A binder for this site on bacterial 5-formyltetrahydrofolate cyclo-ligase faces a mixed chemical problem: covering the nonpolar parts of a largely helical surface while accommodating the acidic and basic side chains among them. All structures and binding outcomes here are computed from modeled complexes, not measured.

Target sequence: MDAHTDLPDWRRTERQRRIATREGAPAEQRAARNGVITALLDHGFPALRRLIVGFCWPYRGEFDARFLIRTLRSAGARAALPDVVARATPLVFREWWPGVAMTKRVFDLPVPDGTAVVQPQALLIPLVGFDERGYRLGYGGGYFDRTLAAQSIQPLRIGIGFESSRMPTIHPQPHDVAMDFIVTEAGIHSVGTEGLDRIDPPECARRAQTLLDERFSAE

Starting minibinder, 69 residues: NVAKTYLKAGFSKEEILEEFKENLKYLKLVKQGMKEKGIDEKDEAGKIIKEYVEKSKKESKQTIKEAEE

This is the structural model for those sequences.
Amino acid sequence: MDAHTDLPDWRRTERQRRIATREGAPAEQRAARNGVITALLDHGFPALRRLIVGFCWPYRGEFDARFLIRTLRSAGARAALPDVVARATPLVFREWWPGVAMTKRVFDLPVPDGTAVVQPQALLIPLVGFDERGYRLGYGGGYFDRTLAAQSIQPLRIGIGFESSRMPTIHPQPHDVAMDFIVTEAGIHSVGTEGLDRIDPPECARRAQTLLDERFSAE
Amino acid sequence: NVAKTYLKAGFSKEEILEEFKENLKYLKLVKQGMKEKGIDEKDEAGKIIKEYVEKSKKESKQTIKEAEE
């Protein structure tokens, strides 16, 4: 971003560019990319099998988490989708399972109709972009940041993006929340004070469990 | 087993069958895309993906069989 471009306009342009890039791939290439990320998540985060996992319905070429969620649920996990209750408010998460009644609105993603509100212990957060310090460029509504700011106990935050979405910086602001991990088709990255650290799935499983123990084993 | 977990959650036999048959179709697309990109035993990621695909395929076929009983 140069000194003459304001941040909202710059972010809007970057979102448009990156969404267009990810939407352009053929179905087989999208499935292969999705499969790589699904396998990395399944091997790197075995702890999810015991949790309530918040995910997003696939939108405009982003990662399709539904196949991972099936695997997790067959092993005991519960799943939830975000519900935008009102403009500029934190998301609530409604429990989801295959075949549950869904409601749709103009330009809205599907959301479970009338299911229980739950508190996910882990979130699979789709990224339009991400930077070298682990900050996310999302769709611009600030819903995840507001949701995270409202919680006393932080969920495990797993950002999911593609290498084409990697950026030097998103110009993070005080209210932006970094991910704990970022997963792409290139691998798993732990987010630390010195930036992104490429790790293998066994190391990811150990680090994720440590974070969960710290956050959910409060005395 | 997986089919029983879904039945306890209130899914019908037909819903279970459709869910896991759809997963088998998805896994075929993953395999096809992997072959087209030449992603296989080159590194640890290729081995992980193959393991996931075979595990998921085996589970889906077993779950379909259990739901049909």

Each mutant is made from the running best. Residues belong to the binder unless identified as the target's.

## Mutant 1

Is Glu19→Asp/Tyr26→Trp/Lys37→Glu better, worse or the same as the starting design? Better, by prediction, and it becomes the running best.

On helix 2, Trp26 gives up tyrosine's hydrogen bond to the target's Gly35 backbone but spreads its larger ring over target Asn34, Gly35 and Thr38 as well as Phe67. Asp19 keeps the salt bridge to target Arg70, and Glu37 reaches target Gln29. Broader packing plausibly helps, though the three mutations arrive together.

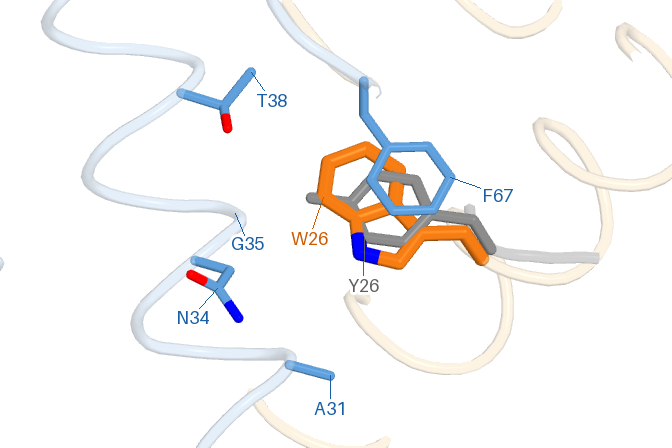
Tyr26→Trp, old side chain gray and new orange, with target Asn34, Gly35, Thr38 and Phe67 in blue. The close-ups each come from a single predicted structure, whose polar contacts are dashed; the discussion ignores those that don't recur across predictions.

## Mutant 2

What is the verdict on Tyr6→Trp/Trp26→Phe/Gly33→Ala/Glu51→Asp? Strongly detrimental in the model, so it is dropped.

No reliable binding arrangement emerges. The smaller ring at 26 may cover too little, or the shorter Asp51 may miss Glu51's hydrogen bond to target His43, but neither cause is isolated.

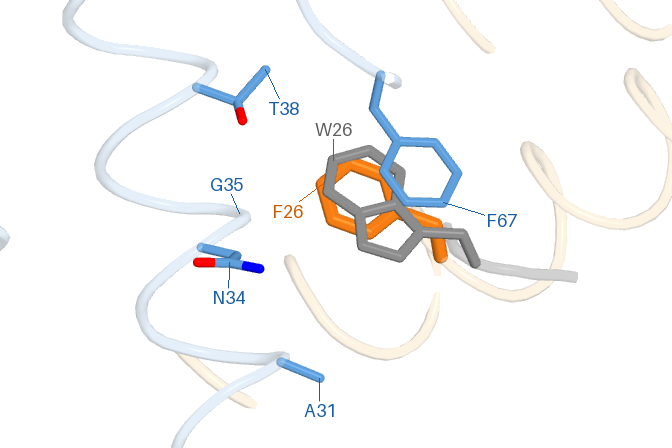
Trp26→Phe beside target Gly35, Thr38 and Phe67.

## Mutant 3

Which binds more strongly, Trp26→Tyr or the running best? The running best, by a wide predicted margin.

This reversal alone leaves the binder's placement uncertain, suggesting that the design depends on tryptophan's broad contact with the target.

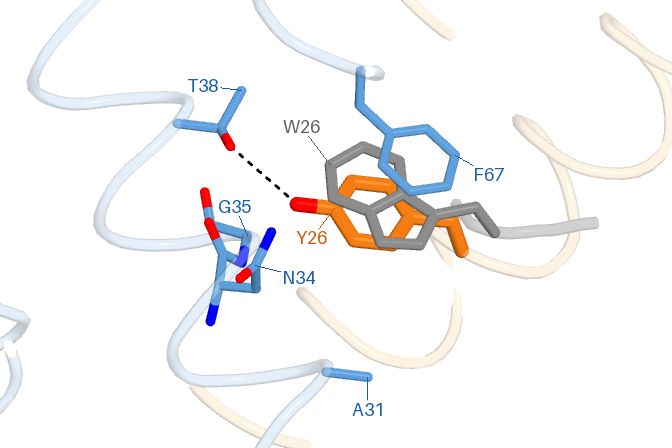
Trp26→Tyr near target Asn34, Gly35, Thr38 and Phe67.

## Mutant 4

Is Ile49→Val/Tyr52→Val better, worse or the same as the running best? It is predicted to be far worse.

On helix 3, Ile49 touches target Val36, while Tyr52 lies against target Thr38, Ala39 and Asp42 and hydrogen-bonds to target Thr71. Shrinking both yields no dependable complex, perhaps because too much packing disappears.

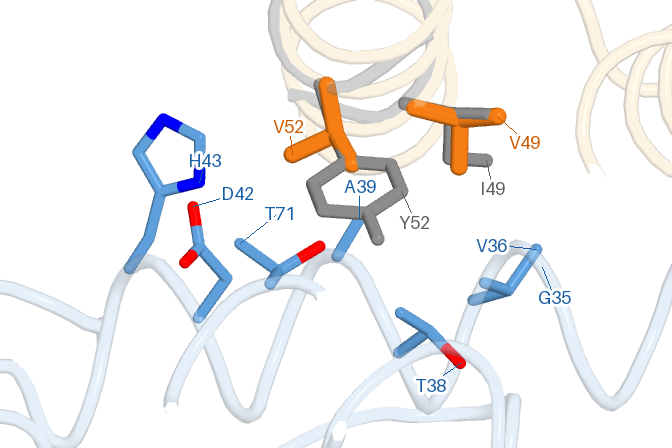
Ile49→Val/Tyr52→Val with target Val36, Thr38, Ala39, Asp42 and Thr71.

## Mutant 5

The verdict on Ala9→Gln/Glu36→Lys? Highly beneficial, by prediction, and both mutations carry forward.

Gln9 hydrogen-bonds to target Arg73, where alanine has no lasting contact. Lys36 only grazes target Glu28, but it removes a negative charge from beside that acid. The new bond, relief of repulsion or both could explain the gain.

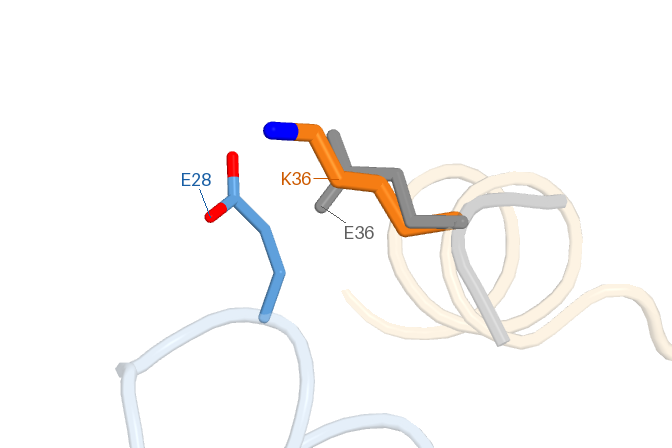
Glu36→Lys beside target Glu28.

## Mutant 6

How does Ile49→Val rank against the running best? The mutant is predicted to bind more strongly and takes its place.

Valine still touches target Val36. Met34 and Ala45 now join it there, and Met34 also meets target Ala32, while Leu29 leaves target Ala31. The smaller side chain may let its neighbors settle closer.

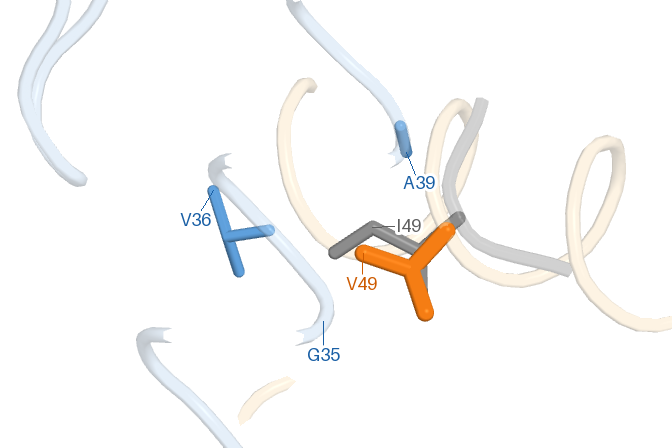
Ile49→Val with target Gly35, Val36 and Ala39.

## Mutant 7

Does Thr5→Ile make binding better, worse or the same? About the same in the model, and it is not kept.

Threonine has no consistent partner on the target, and isoleucine only brushes target Ser74, so this helix 1 position seems peripheral.

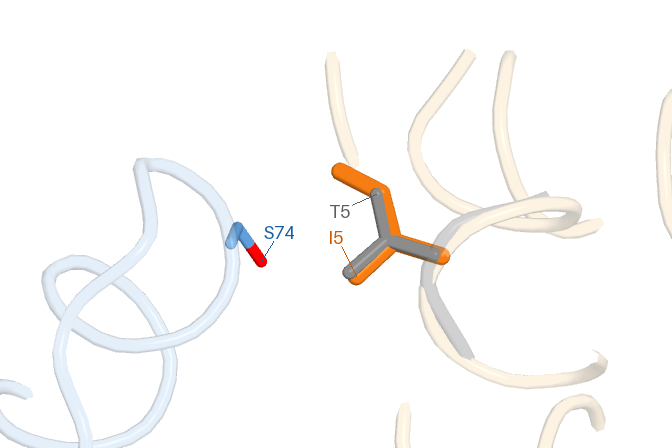
Thr5→Ile near target Ser74.

## Mutant 8

What is the verdict on Asp19→Glu/Trp26→Tyr/Glu37→Lys/Ala45→Lys? Strongly detrimental to predicted binding.

Tyr26 hydrogen-bonds to target Asn34 but loses the packing on target Gly35 and Thr38, and Lys37 scarcely reaches target Gln29. Glu19 keeps its salt bridge, and Lys45 adds a hydrogen bond to the target's Glu185 backbone. The lost packing may outweigh the new polar contacts.

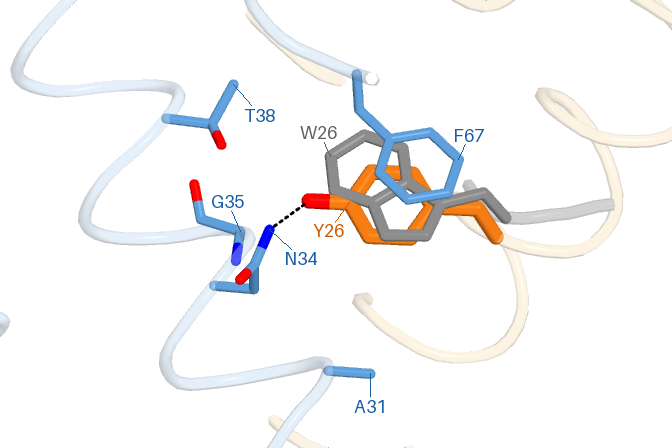
Trp26→Tyr among target Ala31, Asn34, Gly35, Thr38 and Phe67.

## Mutant 9

Which is stronger now, Trp26→Tyr alone or the running best? The running best is predicted to bind more strongly.

Tyrosine keeps contact with target Phe67 and bonds to target Asn34, but uncovers target Gly35 and Thr38. The penalty is smaller than in mutant 3, yet a hydrogen bond seems a poor exchange for tryptophan's surface.

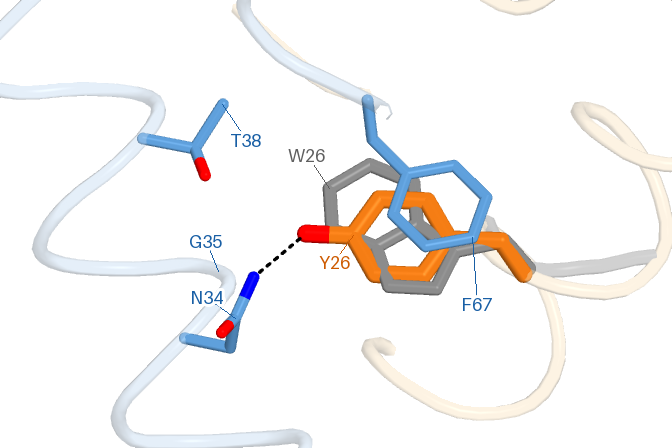
Trp26→Tyr with target Asn34, Gly35, Thr38 and Phe67.

## Mutant 10

Is Gln9→Ala/Asn23→Gln/Trp26→Tyr/Gly33→Ala better, worse or the same? About the same by prediction, so the running best stands.

Ala9 loses the bond to target Arg73. However, Gln23 hydrogen-bonds to the target's Thr71 and Phe67 backbone instead of its Arg70, Tyr26 bonds to target Asn34 and Thr38, and Ala33 nestles against target Glu28, Ala31 and Ala32. These gains may offset the loss of tryptophan.

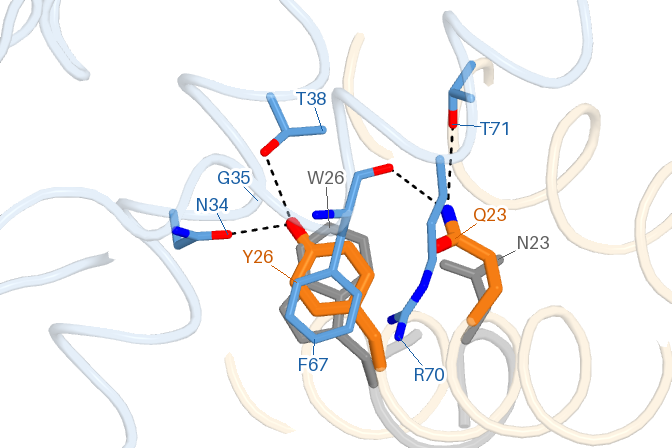
Asn23→Gln/Trp26→Tyr with target Asn34, Thr38, Phe67, Arg70 and Thr71.

## Mutant 11

The verdict on Gln9→Ala/Trp26→Tyr/Glu37→Asn? Very detrimental in the model.

The bond to target Arg73 goes again, Tyr26 touches only target Phe67, and Met34 and Ala45 leave target Val36. A hydrogen bond from Asn37 to target Gln29 and polar gains elsewhere apparently cannot compensate.

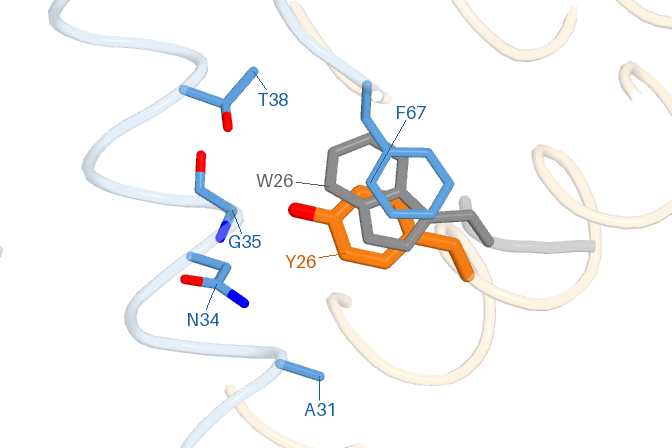
Trp26→Tyr beside target Ala31, Gly35, Thr38 and Phe67.

## Mutant 12

How does Asp19→Tyr/Asn23→Glu/Trp26→Phe/Val49→Phe rank against the running best? The running best is expected to bind far more strongly.

The mutant cannot be placed reliably. Losing Asp19's salt bridge to target Arg70, shrinking the ring at 26 and crowding target Val36 with Phe49 are all possible causes.

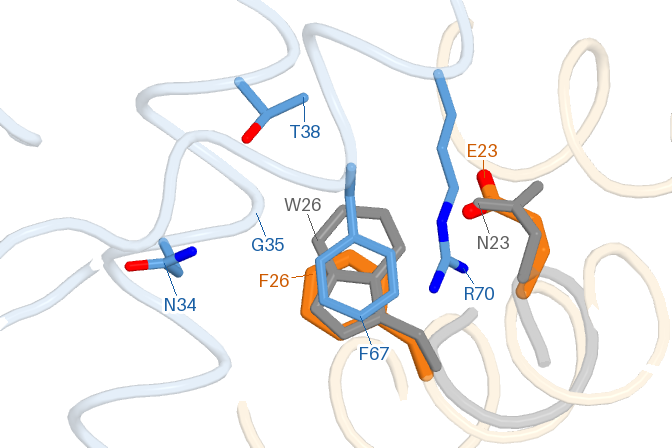
Asn23→Glu/Trp26→Phe near target Thr38, Phe67 and Arg70.

## Mutant 13

Is Tyr52→Thr better, worse or the same as the running best? Far worse, by prediction.

Threonine still touches target Ala39 and hydrogen-bonds to target His43, but no longer reaches target Thr38, Asp42 or Thr71. This single mutation suggests that tyrosine's reach and ring matter, and that a hydroxyl alone cannot replace them.

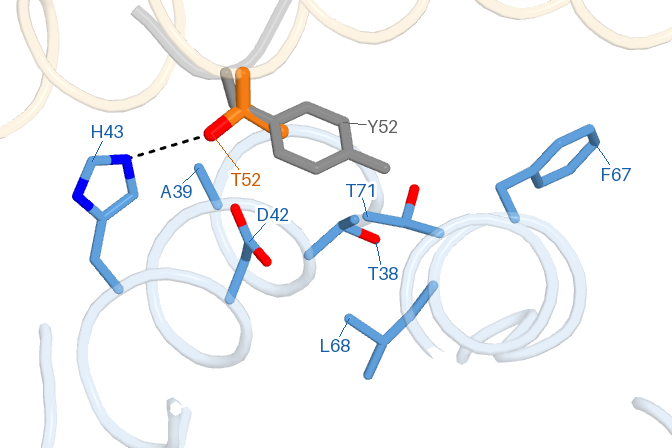
Tyr52→Thr with target Thr38, Ala39, Asp42, His43 and Thr71.

## Mutant 14

What is the verdict on Trp26→Met/Tyr52→Asn/Glu59→Leu? Severely detrimental in the model.

There is no trustworthy complex to inspect. Glu59 hardly meets target Ser74 to begin with, so removing both aromatic side chains is the likelier cause.

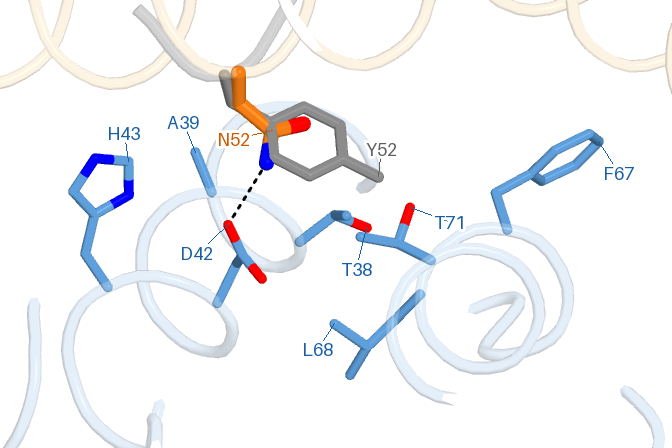
Tyr52→Asn near target Thr38, Ala39, Asp42 and Thr71.

## Mutant 15

Which binds more strongly, Tyr6→Trp/Asp19→Glu/Gly33→Ala/Ala45→Ile or the running best? The mutant is predicted to be stronger, and all four mutations are kept.

Trp6 trades a hydrogen bond to target Arg73 for one to target Ser74 and rests on target Arg70 and Pro98. Glu19 preserves the salt bridge. Ala33 fits against target Glu28, Ala31 and Ala32, while Ile45 reaches target Leu40 as well as Val36. Nearby, Glu44 pairs with target Arg198. Added packing plausibly helps, though no single mutation can take the credit.

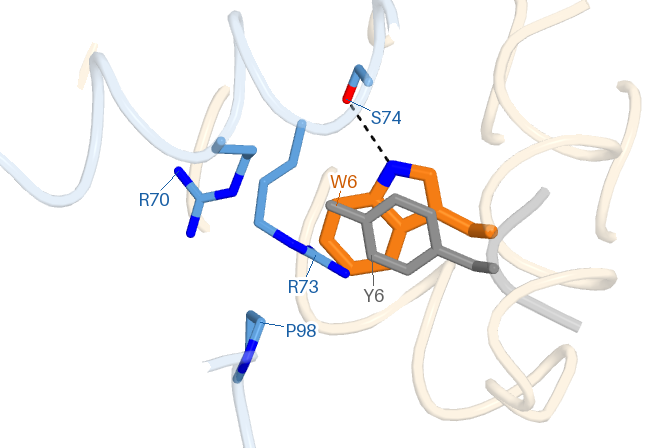
Tyr6→Trp with target Arg70, Arg73, Ser74 and Pro98.

## What this target wants

Mutant 15 is the best design overall, with far better predicted binding than the start.

Its sequence: NVAKTWLKQGFSKEEILEEFKENLKWLKLVKQAMKKEGIDEKDEIGKIVKEYVEKSKKESKQTIKEAEE

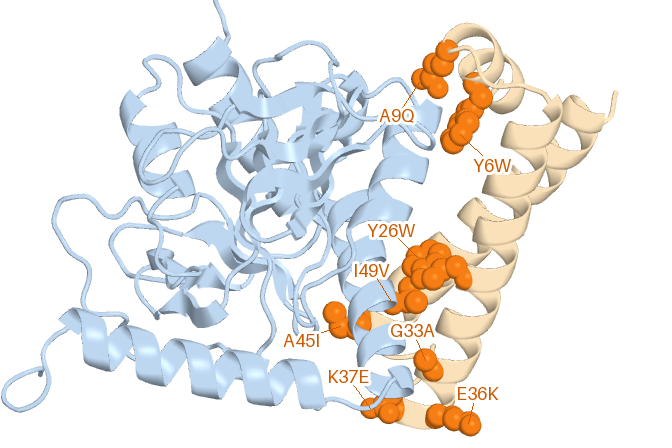
The final complex, target pale blue and binder pale orange, with side chains that differ from the start as orange spheres.

The predictions favor two large aromatics: Trp26 over target Thr38 and Phe67, and Tyr52 reaching target Ala39, Asp42 and Thr71. Against target Val36, position 49 does better with valine than isoleucine when Tyr52 is present. Single mutations support all three preferences.

Grouped mutations give less direct support to Trp6, Ala33 and Ile45 for packing, Gln9 for bonding to target Arg73, and lysine at 36 opposite target Glu28. Every improved design keeps an acid at 19, either aspartate or glutamate, paired with target Arg70.

The models argue against shrinking 26 or 52, even for a new hydrogen bond, unless other contacts compensate, and more tentatively against placing an acid at 36 beside target Glu28.